# Reading a nanobody interface, side chain by side chain

The surface this nanobody covers has two parts: the exposed edge of a β-strand and, beside it, the face of a C-terminal helix. The strand offers backbone hydrogen bonds, while the helix presents a hydrophobic patch flanked by polar side chains. Both belong to the target, a DRBM domain of interferon-inducible double-stranded RNA-dependent protein kinase activator A homolog B from Xenopus laevis.

Target sequence: TPIQLLHEFGTKTGNHPVYTLEKAEGQAHNPSFTFRLVIGDITSLGEGPSKKTPKQKAAEFALNILRG

Starting nanobody (VHH): QVQLVESGGGLVQAGGSLRLSCAASGRTISNFTVGWYRQAPGKQRELVAAINSENTTAYGDFVKGRFTISRGNAKNTVYLQMNSLSVEDTAVYYCAAVDEKDYTYYRLGERGFKYWGQGTQVTVSS

Predicted complex (target, then binder):
Amino acid sequence: TPIQLLHEFGTKTGNHPVYTLEKAEGQAHNPSFTFRLVIGDITSLGEGPSKKTPKQKAAEFALNILRG
Amino acid sequence: QVQLVESGGGLVQAGGSLRLSCAASGRTISNFTVGWYRQAPGKQRELVAAINSENTTAYGDFVKGRFTISRGNAKNTVYLQMNSLSVEDTAVYYCAAVDEKDYTYYRLGERGFKYWGQGTQVTVSS
């Protein structure tokens, strides 16, 4: 998964990811969560209907940028 | 073929705000990853912010919460709101984009963007 890959990247490089719940809003049947990820010199923000999906989105985008 | 045109740059006093626009033509960019890069004289070009088709965003560490990238798909335009500007933000700002079906998986460095604008100058005076 992107989260596991980013953890492995952090172990290898010494730049460990830090995830923070930035926002929780919306209705119970249609919630929206935003997670903030800080790793190395970038900050990534992902949004989704559960707490897990925004973490995956933020991690994946950060990996795209860091590995590029 | 995609053409990108930046606008909204100019001269601003430190502490001020500017909003940059990157208007696309030729194709819709709703499924593109779009980024803003900047380059100051004598420095290498660096990532300021990027946004993908799912509205996941990323920022360089120097941004420190001062800038926000957003997408206006109805106008085929991506924006960069820049607040609390300082002299260190003086640079030419470039918009860049790549269709997500075309980019190399996990390789969105500067060379991964296919389309680039000509840049807009931002000058911050003390």
């Amino acid at each position: 998964t992107p989260i596991q890959l980013l953890h492995e990247f952090g172990t290898k490089t010494g730049n460990h990811p830090v995830y923070t719940l930035e926002k929780a809003e919306g209705q119970a049947h249609n919630p929206s969560f935003t997670f903030r990820l800080v790793i190395g010199d970038i900050t990534s923000l992902g949004e989704g209907p559960s707490k897990k999906t925004p973490k995956q989105k933020a991690a994946e985008f950060a990996l795209n940028i860091l590995r590029g | 073929q995609v053409q990108l045109v930046e606008s909204g740059g100019g001269l601003v006093q430190a502490g001020g705000s500017l909003r940059l626009s990157c208007a696309a033509s030729g194709r819709t960019i709703s499924n593109f990853t779009v980024g803003w890069y900047r380059q100051a004289p004598g420095k290498q070009r660096e990532l300021v912010a990027a946004i993908n088709s799912e509205n996941t965003t990323a920022y360089g560490d120097f941004v420190k919460g001062r800038f926000t990238i957003s997408r206006g798909n109805a106008k085929n335009t991506v924006y960069l709101q820049m607040n609390s500007l300082s002299v260190e933000d003086t640079a030419v700002y470039y918009c860049a984009a790549v269709d997500e079906k075309d980019y190399t998986y996990y390789r969105l460095g500067e060379r991964g963007f296919k389309y680039w604008g000509q840049g807009t100058q931002v000058t911050v005076s003390s």

All structures and binding changes here are computational predictions, not experimental observations. Residues are numbered sequentially along each chain, without an antibody numbering scheme.

In the starting design, binder Thr57, Tyr59 and Asp61 form backbone hydrogen bonds with target Leu45, Thr43 and Asp41, respectively. On the helix, binder Thr33, Ala50, Asn52, Thr56 and Ala58 surround target Phe61, and binder Leu47 meets target Ile65. The nanobody's CDR3 loop reaches the end of the helix.

Each variant is made from, and compared with, the best design so far, called the reference.

## Along the target helix

Binder Asn52, in CDR2, rests against target Phe61. What happens when N52L puts a hydrophobic side chain beside that ring?

Result: Predicted affinity decreases sharply, and the model cannot place the binder reliably. Although leucine seems a natural neighbour for phenylalanine, asparagine's flat, polar amide may fit better or help shape the loop.

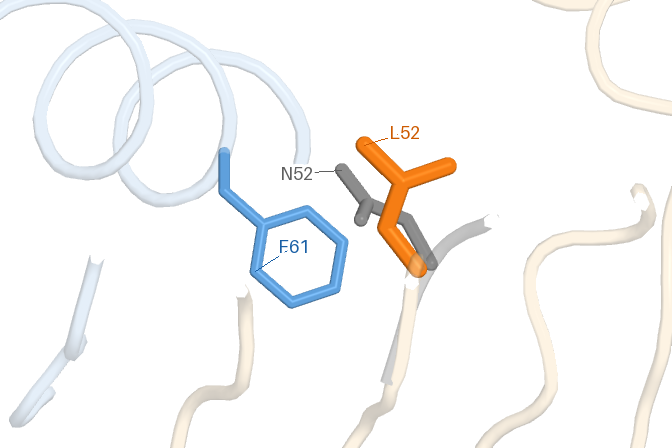
N52L beside target Phe61, with the old side chain in gray, the new one in orange and the target residue in blue. Throughout, dashed lines are the polar contacts of just the one model drawn; some don't hold up in repeat predictions, and the text doesn't count them.

Binder Tyr106, in CDR3, contacts target Leu63, Asn64 and Arg67, and its backbone hydrogen bonds to Asn64. What does removing its side chain with Y106G do?

Result: The mutation is predicted to improve binding, and this variant becomes the reference. Gly106 keeps the bond to Asn64 and adds a backbone-to-backbone hydrogen bond with target Gly68. Glycine's flexibility may let the loop settle against the end of the helix.

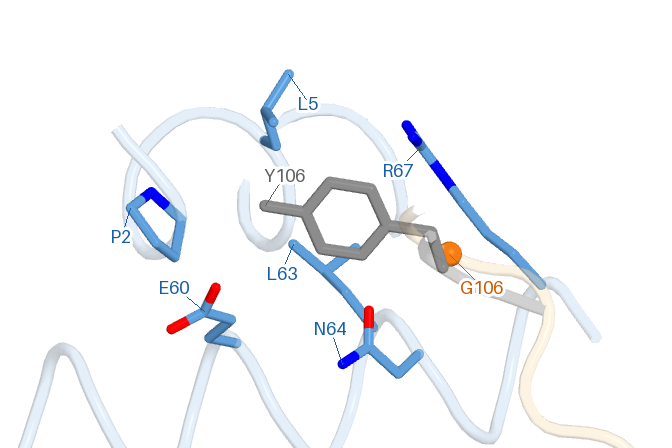
Y106G, with target residues including Leu63, Asn64 and Arg67.

## CDR2, between helix and strand

In the reference, binder Thr56 lies against target Lys57 and Phe61, while binder Ala58 meets target Ser44 and Phe61. How does the interface respond to T56Y and A58I together?

Result: Predicted affinity decreases steeply, with no dependable model of the complex. Crowding is plausible, but this pair cannot show which mutation is responsible.

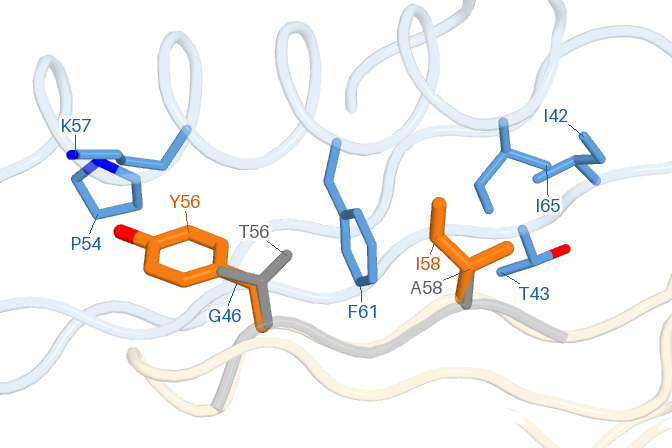
T56Y and A58I, with target residues including Thr43, Lys57, Phe61 and Ile65.

What about A58N alone, which replaces the binder's methyl group between target Ser44 and Phe61 with a polar side chain?

Result: It is predicted to impair binding severely. The binder's position becomes uncertain, perhaps because this junction has too little room for an amide and no suitable hydrogen bond partners.

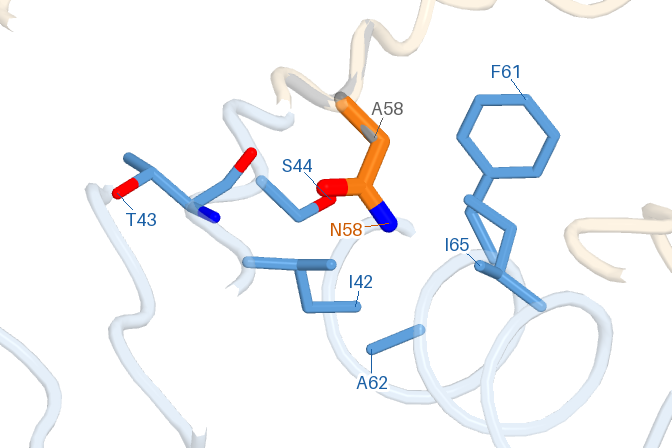
A58N laid onto the reference's pose, near target Ser44, Phe61 and Ile65.

Binder Thr56 touches target Lys57 and Phe61 with a short, branched side chain. What does T56V, exchanging its hydroxyl for a methyl, change?

Result: Predicted affinity decreases. Val56 touches the same residues, so the contacts do not explain the loss. Since the shapes are so similar, threonine's polarity probably matters.

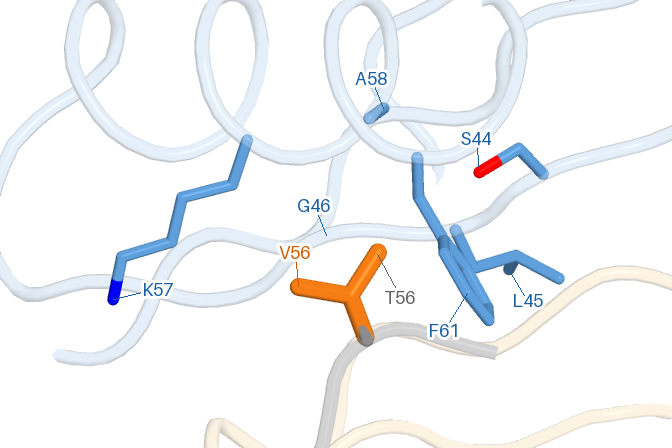
T56V, with target residues including Ser44, Lys57 and Phe61.

How does T56W fare, offering target Lys57 and Phe61 a broad aromatic ring in place of the binder's threonine?

Result: There is a large decrease in predicted affinity, and no trustworthy bound arrangement emerges. Tryptophan can interact well with both lysine and phenylalanine, but it may be too bulky here.

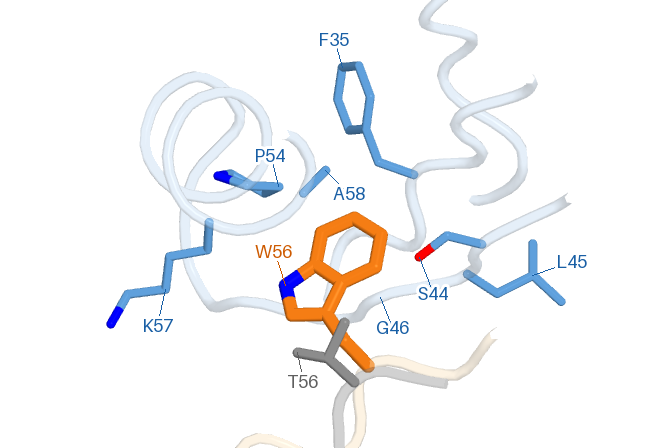
T56W, with target residues including Ser44, Pro54 and Lys57.

## The hydrophobic patch and its rim

Binder Thr33, in CDR1, contacts target Phe61. Binder Leu108, in CDR3, contacts Phe61 and Asn64 and shares a backbone hydrogen bond with the latter. What follows from combining T33W and L108W?

Result: The pair is predicted to impair binding greatly, leaving the binder without a reliable placement. Either tryptophan, or both, could overcrowd the space around Phe61.

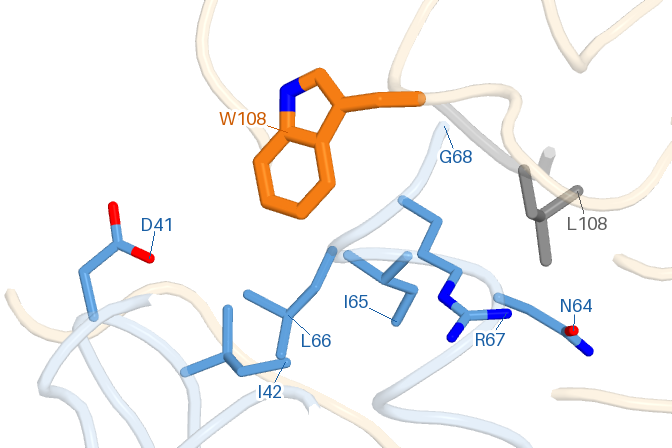
L108W laid onto the reference's pose, near target Asn64, Ile65 and Gly68.

Binder Arg107, in CDR3, only grazes target Asn64 and Gly68. What is the effect of R107G?

Result: Predicted affinity is essentially unchanged, and the reference keeps its arginine. Gly107 brushes the same residues, suggesting that the side chain contributes little in this version of the loop.

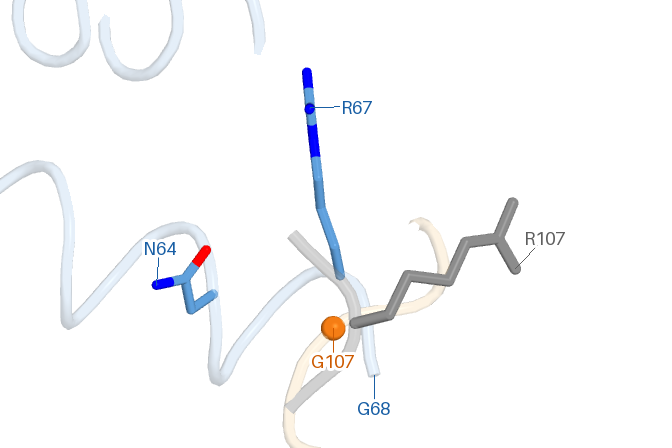
R107G near target Asn64, Arg67 and Gly68.

Binder Ala50, in CDR2, sits against target Phe61. What if A50F gives that ring an aromatic neighbour?

Result: Predicted affinity decreases. Phe50 reaches both Phe61 and target Ile65, but binder Leu47 loses its own contact with Ile65. The added ring appears to disturb existing packing.

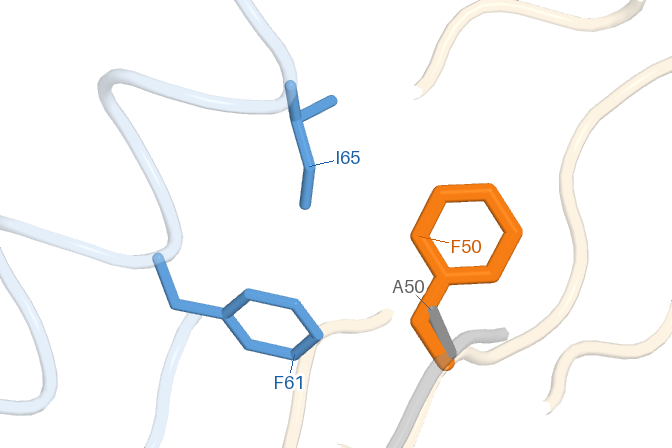
A50F beside target Phe61 and Ile65.

What about A50G, which removes the methyl group that the binder's alanine presents to target Phe61?

Result: This is also predicted to impair binding. Gly50 makes only faint contact with the ring, so the methyl probably fills a small but useful space.

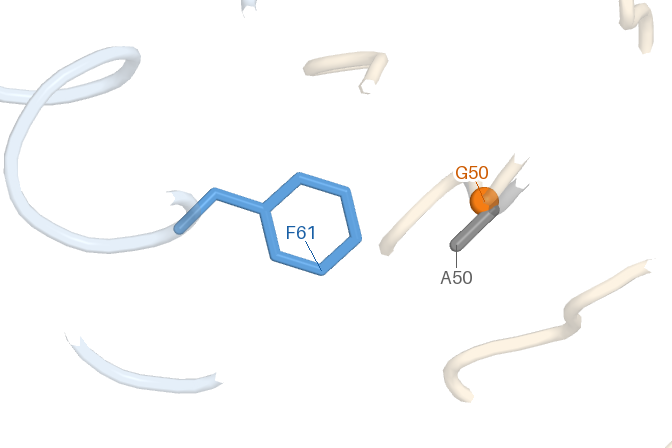
A50G beside target Phe61.

## The CDR3 loop

Binder Tyr105 makes glancing contact with target Leu5, Glu60 and Asn64. How does Y105G, placing a glycine next to Gly106, affect the design?

Result: Predicted affinity increases, and the mutation joins the reference. Gly105 only skims target Arg67, so its own contacts do not explain the gain. A smaller, more flexible residue may help its neighbours position themselves.

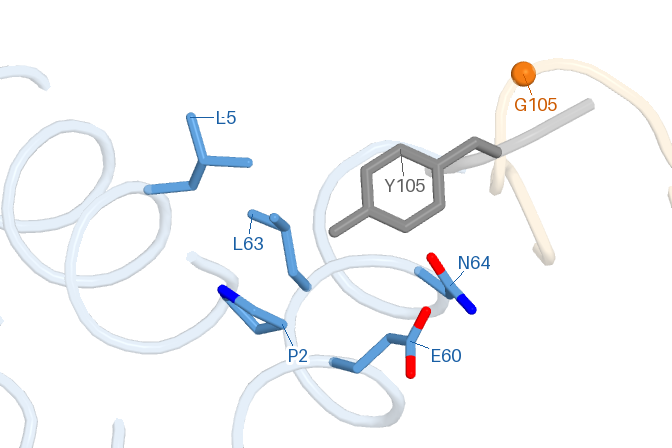
Y105G, with target residues including Leu5, Glu60 and Asn64.

Neither Thr104 nor Phe113 of the binder touches the target consistently. What happens when T104E adds a negative charge and F113Y adds a hydroxyl?

Result: Together they are predicted to improve binding, and both are carried forward. Neither new residue makes a lasting target contact. An indirect effect on loop shape is possible, and neither mutation can be credited alone.

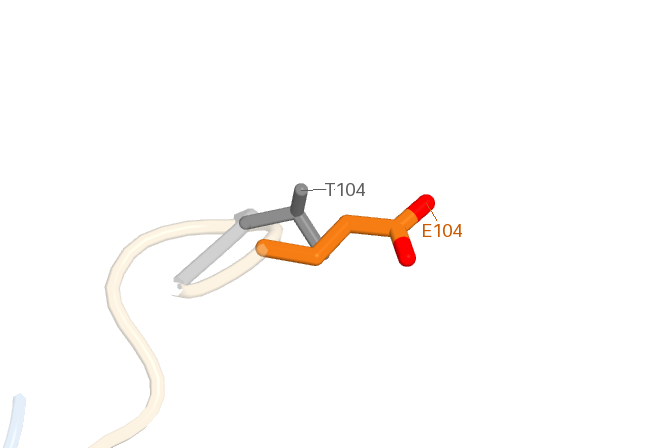
T104E, with no target residue close enough to be drawn.

Binder Gly106 now touches target Asn64 and Arg67 only lightly. What does restoring tyrosine with G106Y do in this altered loop?

Result: Predicted affinity decreases, so glycine stays. Tyr106 has no persistent target contact here. Both comparisons at this position favor glycine, possibly for the backbone shapes it allows.

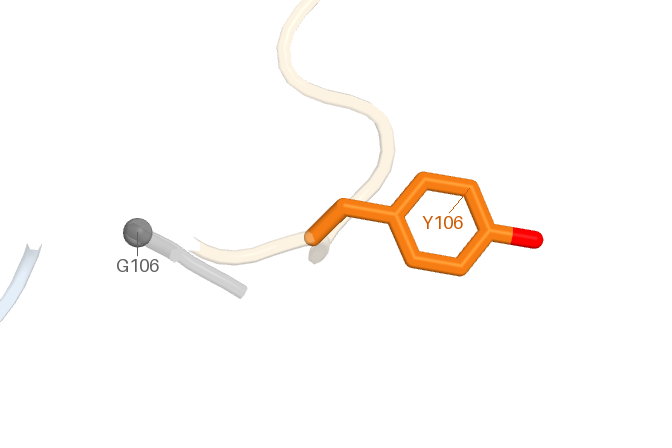
G106Y, with the reference binder laid onto the new pose and no target residue near enough to be drawn.

## The helix face, from Lys57 to Arg67

Binder Thr56 still rests against target Lys57 and Phe61. How does T56V behave alongside the current CDR3?

Result: Once again, it is predicted to impair binding. Valine retains both contacts, which supports the inference that threonine's hydroxyl contributes something beyond shape.

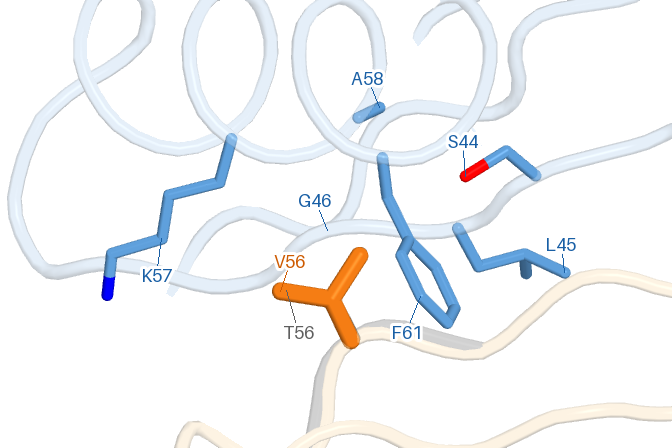
T56V in the current reference, near target Ser44, Lys57 and Phe61.

Binder Ala50 remains in contact with target Phe61. What does A50F do in this background?

Result: Predicted affinity decreases, this time by a large margin. Phe50 touches Phe61, but binder Tyr59 loses its packing against target Leu45. In both backgrounds the ring costs a contact elsewhere, suggesting that it nudges the binder out of position.

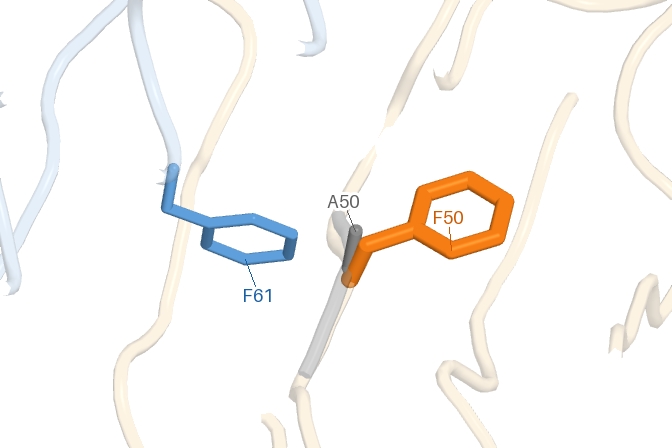
A50F in the current reference, beside target Phe61.

Binder Arg107 now lies against target Arg67 and hydrogen bonds to its backbone. What happens when R107D reverses the binder residue's charge?

Result: The mutation is predicted to impair binding. Asp107 makes only marginal contact with target Asn64, Arg67 and Gly68, and the hydrogen bond is gone. Despite its complementary charge, aspartate probably cannot replace arginine's reach or its ability to donate a hydrogen bond.

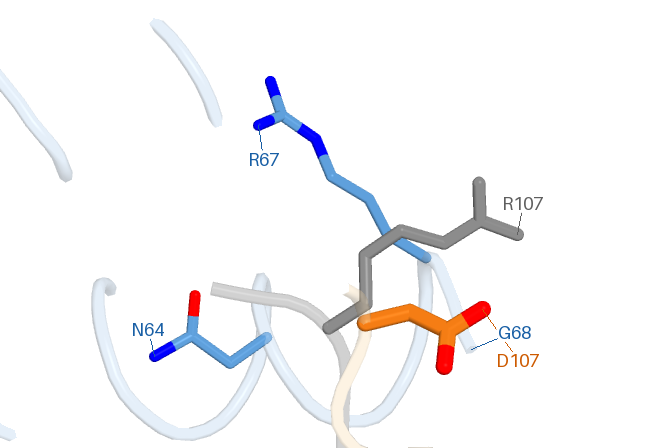
R107D near target Asn64, Arg67 and Gly68.

Binder Glu54, in CDR2, just brushes target Lys57. How does E54M, trading its charge for a flexible hydrophobic side chain, fare?

Result: Predicted affinity decreases, even though Met54 makes fuller contact with Lys57. The packing may not make up for the lost attraction between glutamate and lysine.

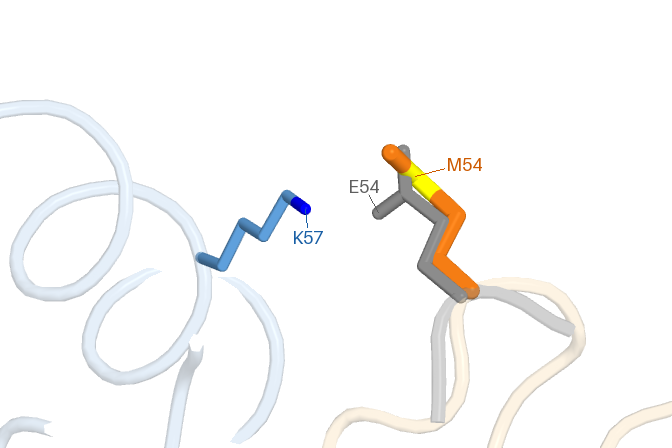
E54M beside target Lys57.

## The whole interface

The best design overall carries T104E, Y105G, Y106G and F113Y, all in CDR3. Its predicted affinity is far higher than that of the start, and its interface is modelled with confidence.

Final sequence: QVQLVESGGGLVQAGGSLRLSCAASGRTISNFTVGWYRQAPGKQRELVAAINSENTTAYGDFVKGRFTISRGNAKNTVYLQMNSLSVEDTAVYYCAAVDEKDYEGGRLGERGYKYWGQGTQVTVSS

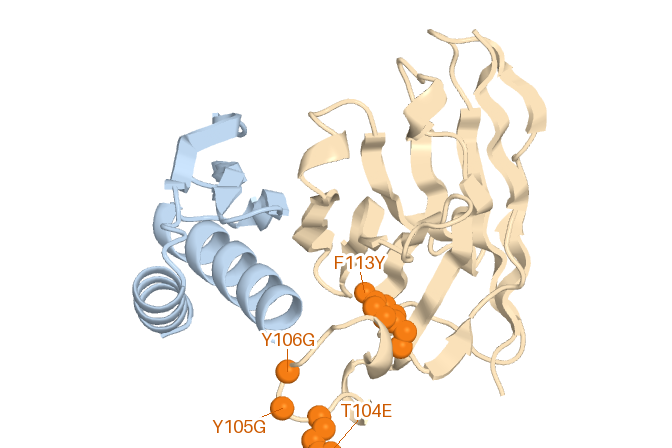
The final complex, with the target in pale blue, the binder in pale orange and the side chains that differ from the start as orange spheres.

The predictions favor a binder that follows the target's strand edge and fits closely around target Phe61. Binder Thr57, Tyr59 and Asp61 supply the backbone pairing, although their side chain preferences are untested. Around the ring, the favored binder residues are compact: alanine at 50 and 58, asparagine at 52 and threonine at 56. Binder Thr33 and Leu108, varied only together, complete that enclosure, while Leu47 and Leu108 cover target Ile65.

At the end of the helix, the predictions favor glycine at binder positions 105 and 106. In that loop, Arg107 reaches the backbone of target Arg67, and Leu108 pairs with the backbone of target Asn64. Binder Glu104 and Tyr113 are favored as a pair, and glutamate is preferred to methionine at binder position 54.

The changes to avoid, according to the predictions, are adding bulk around target Phe61, removing the methyl of binder Ala50, making binder positions 52 or 56 hydrophobic, and placing aspartate at 107. On this surface, modelled binding is best with a snug rim of mostly small side chains and a CDR3 free to bend.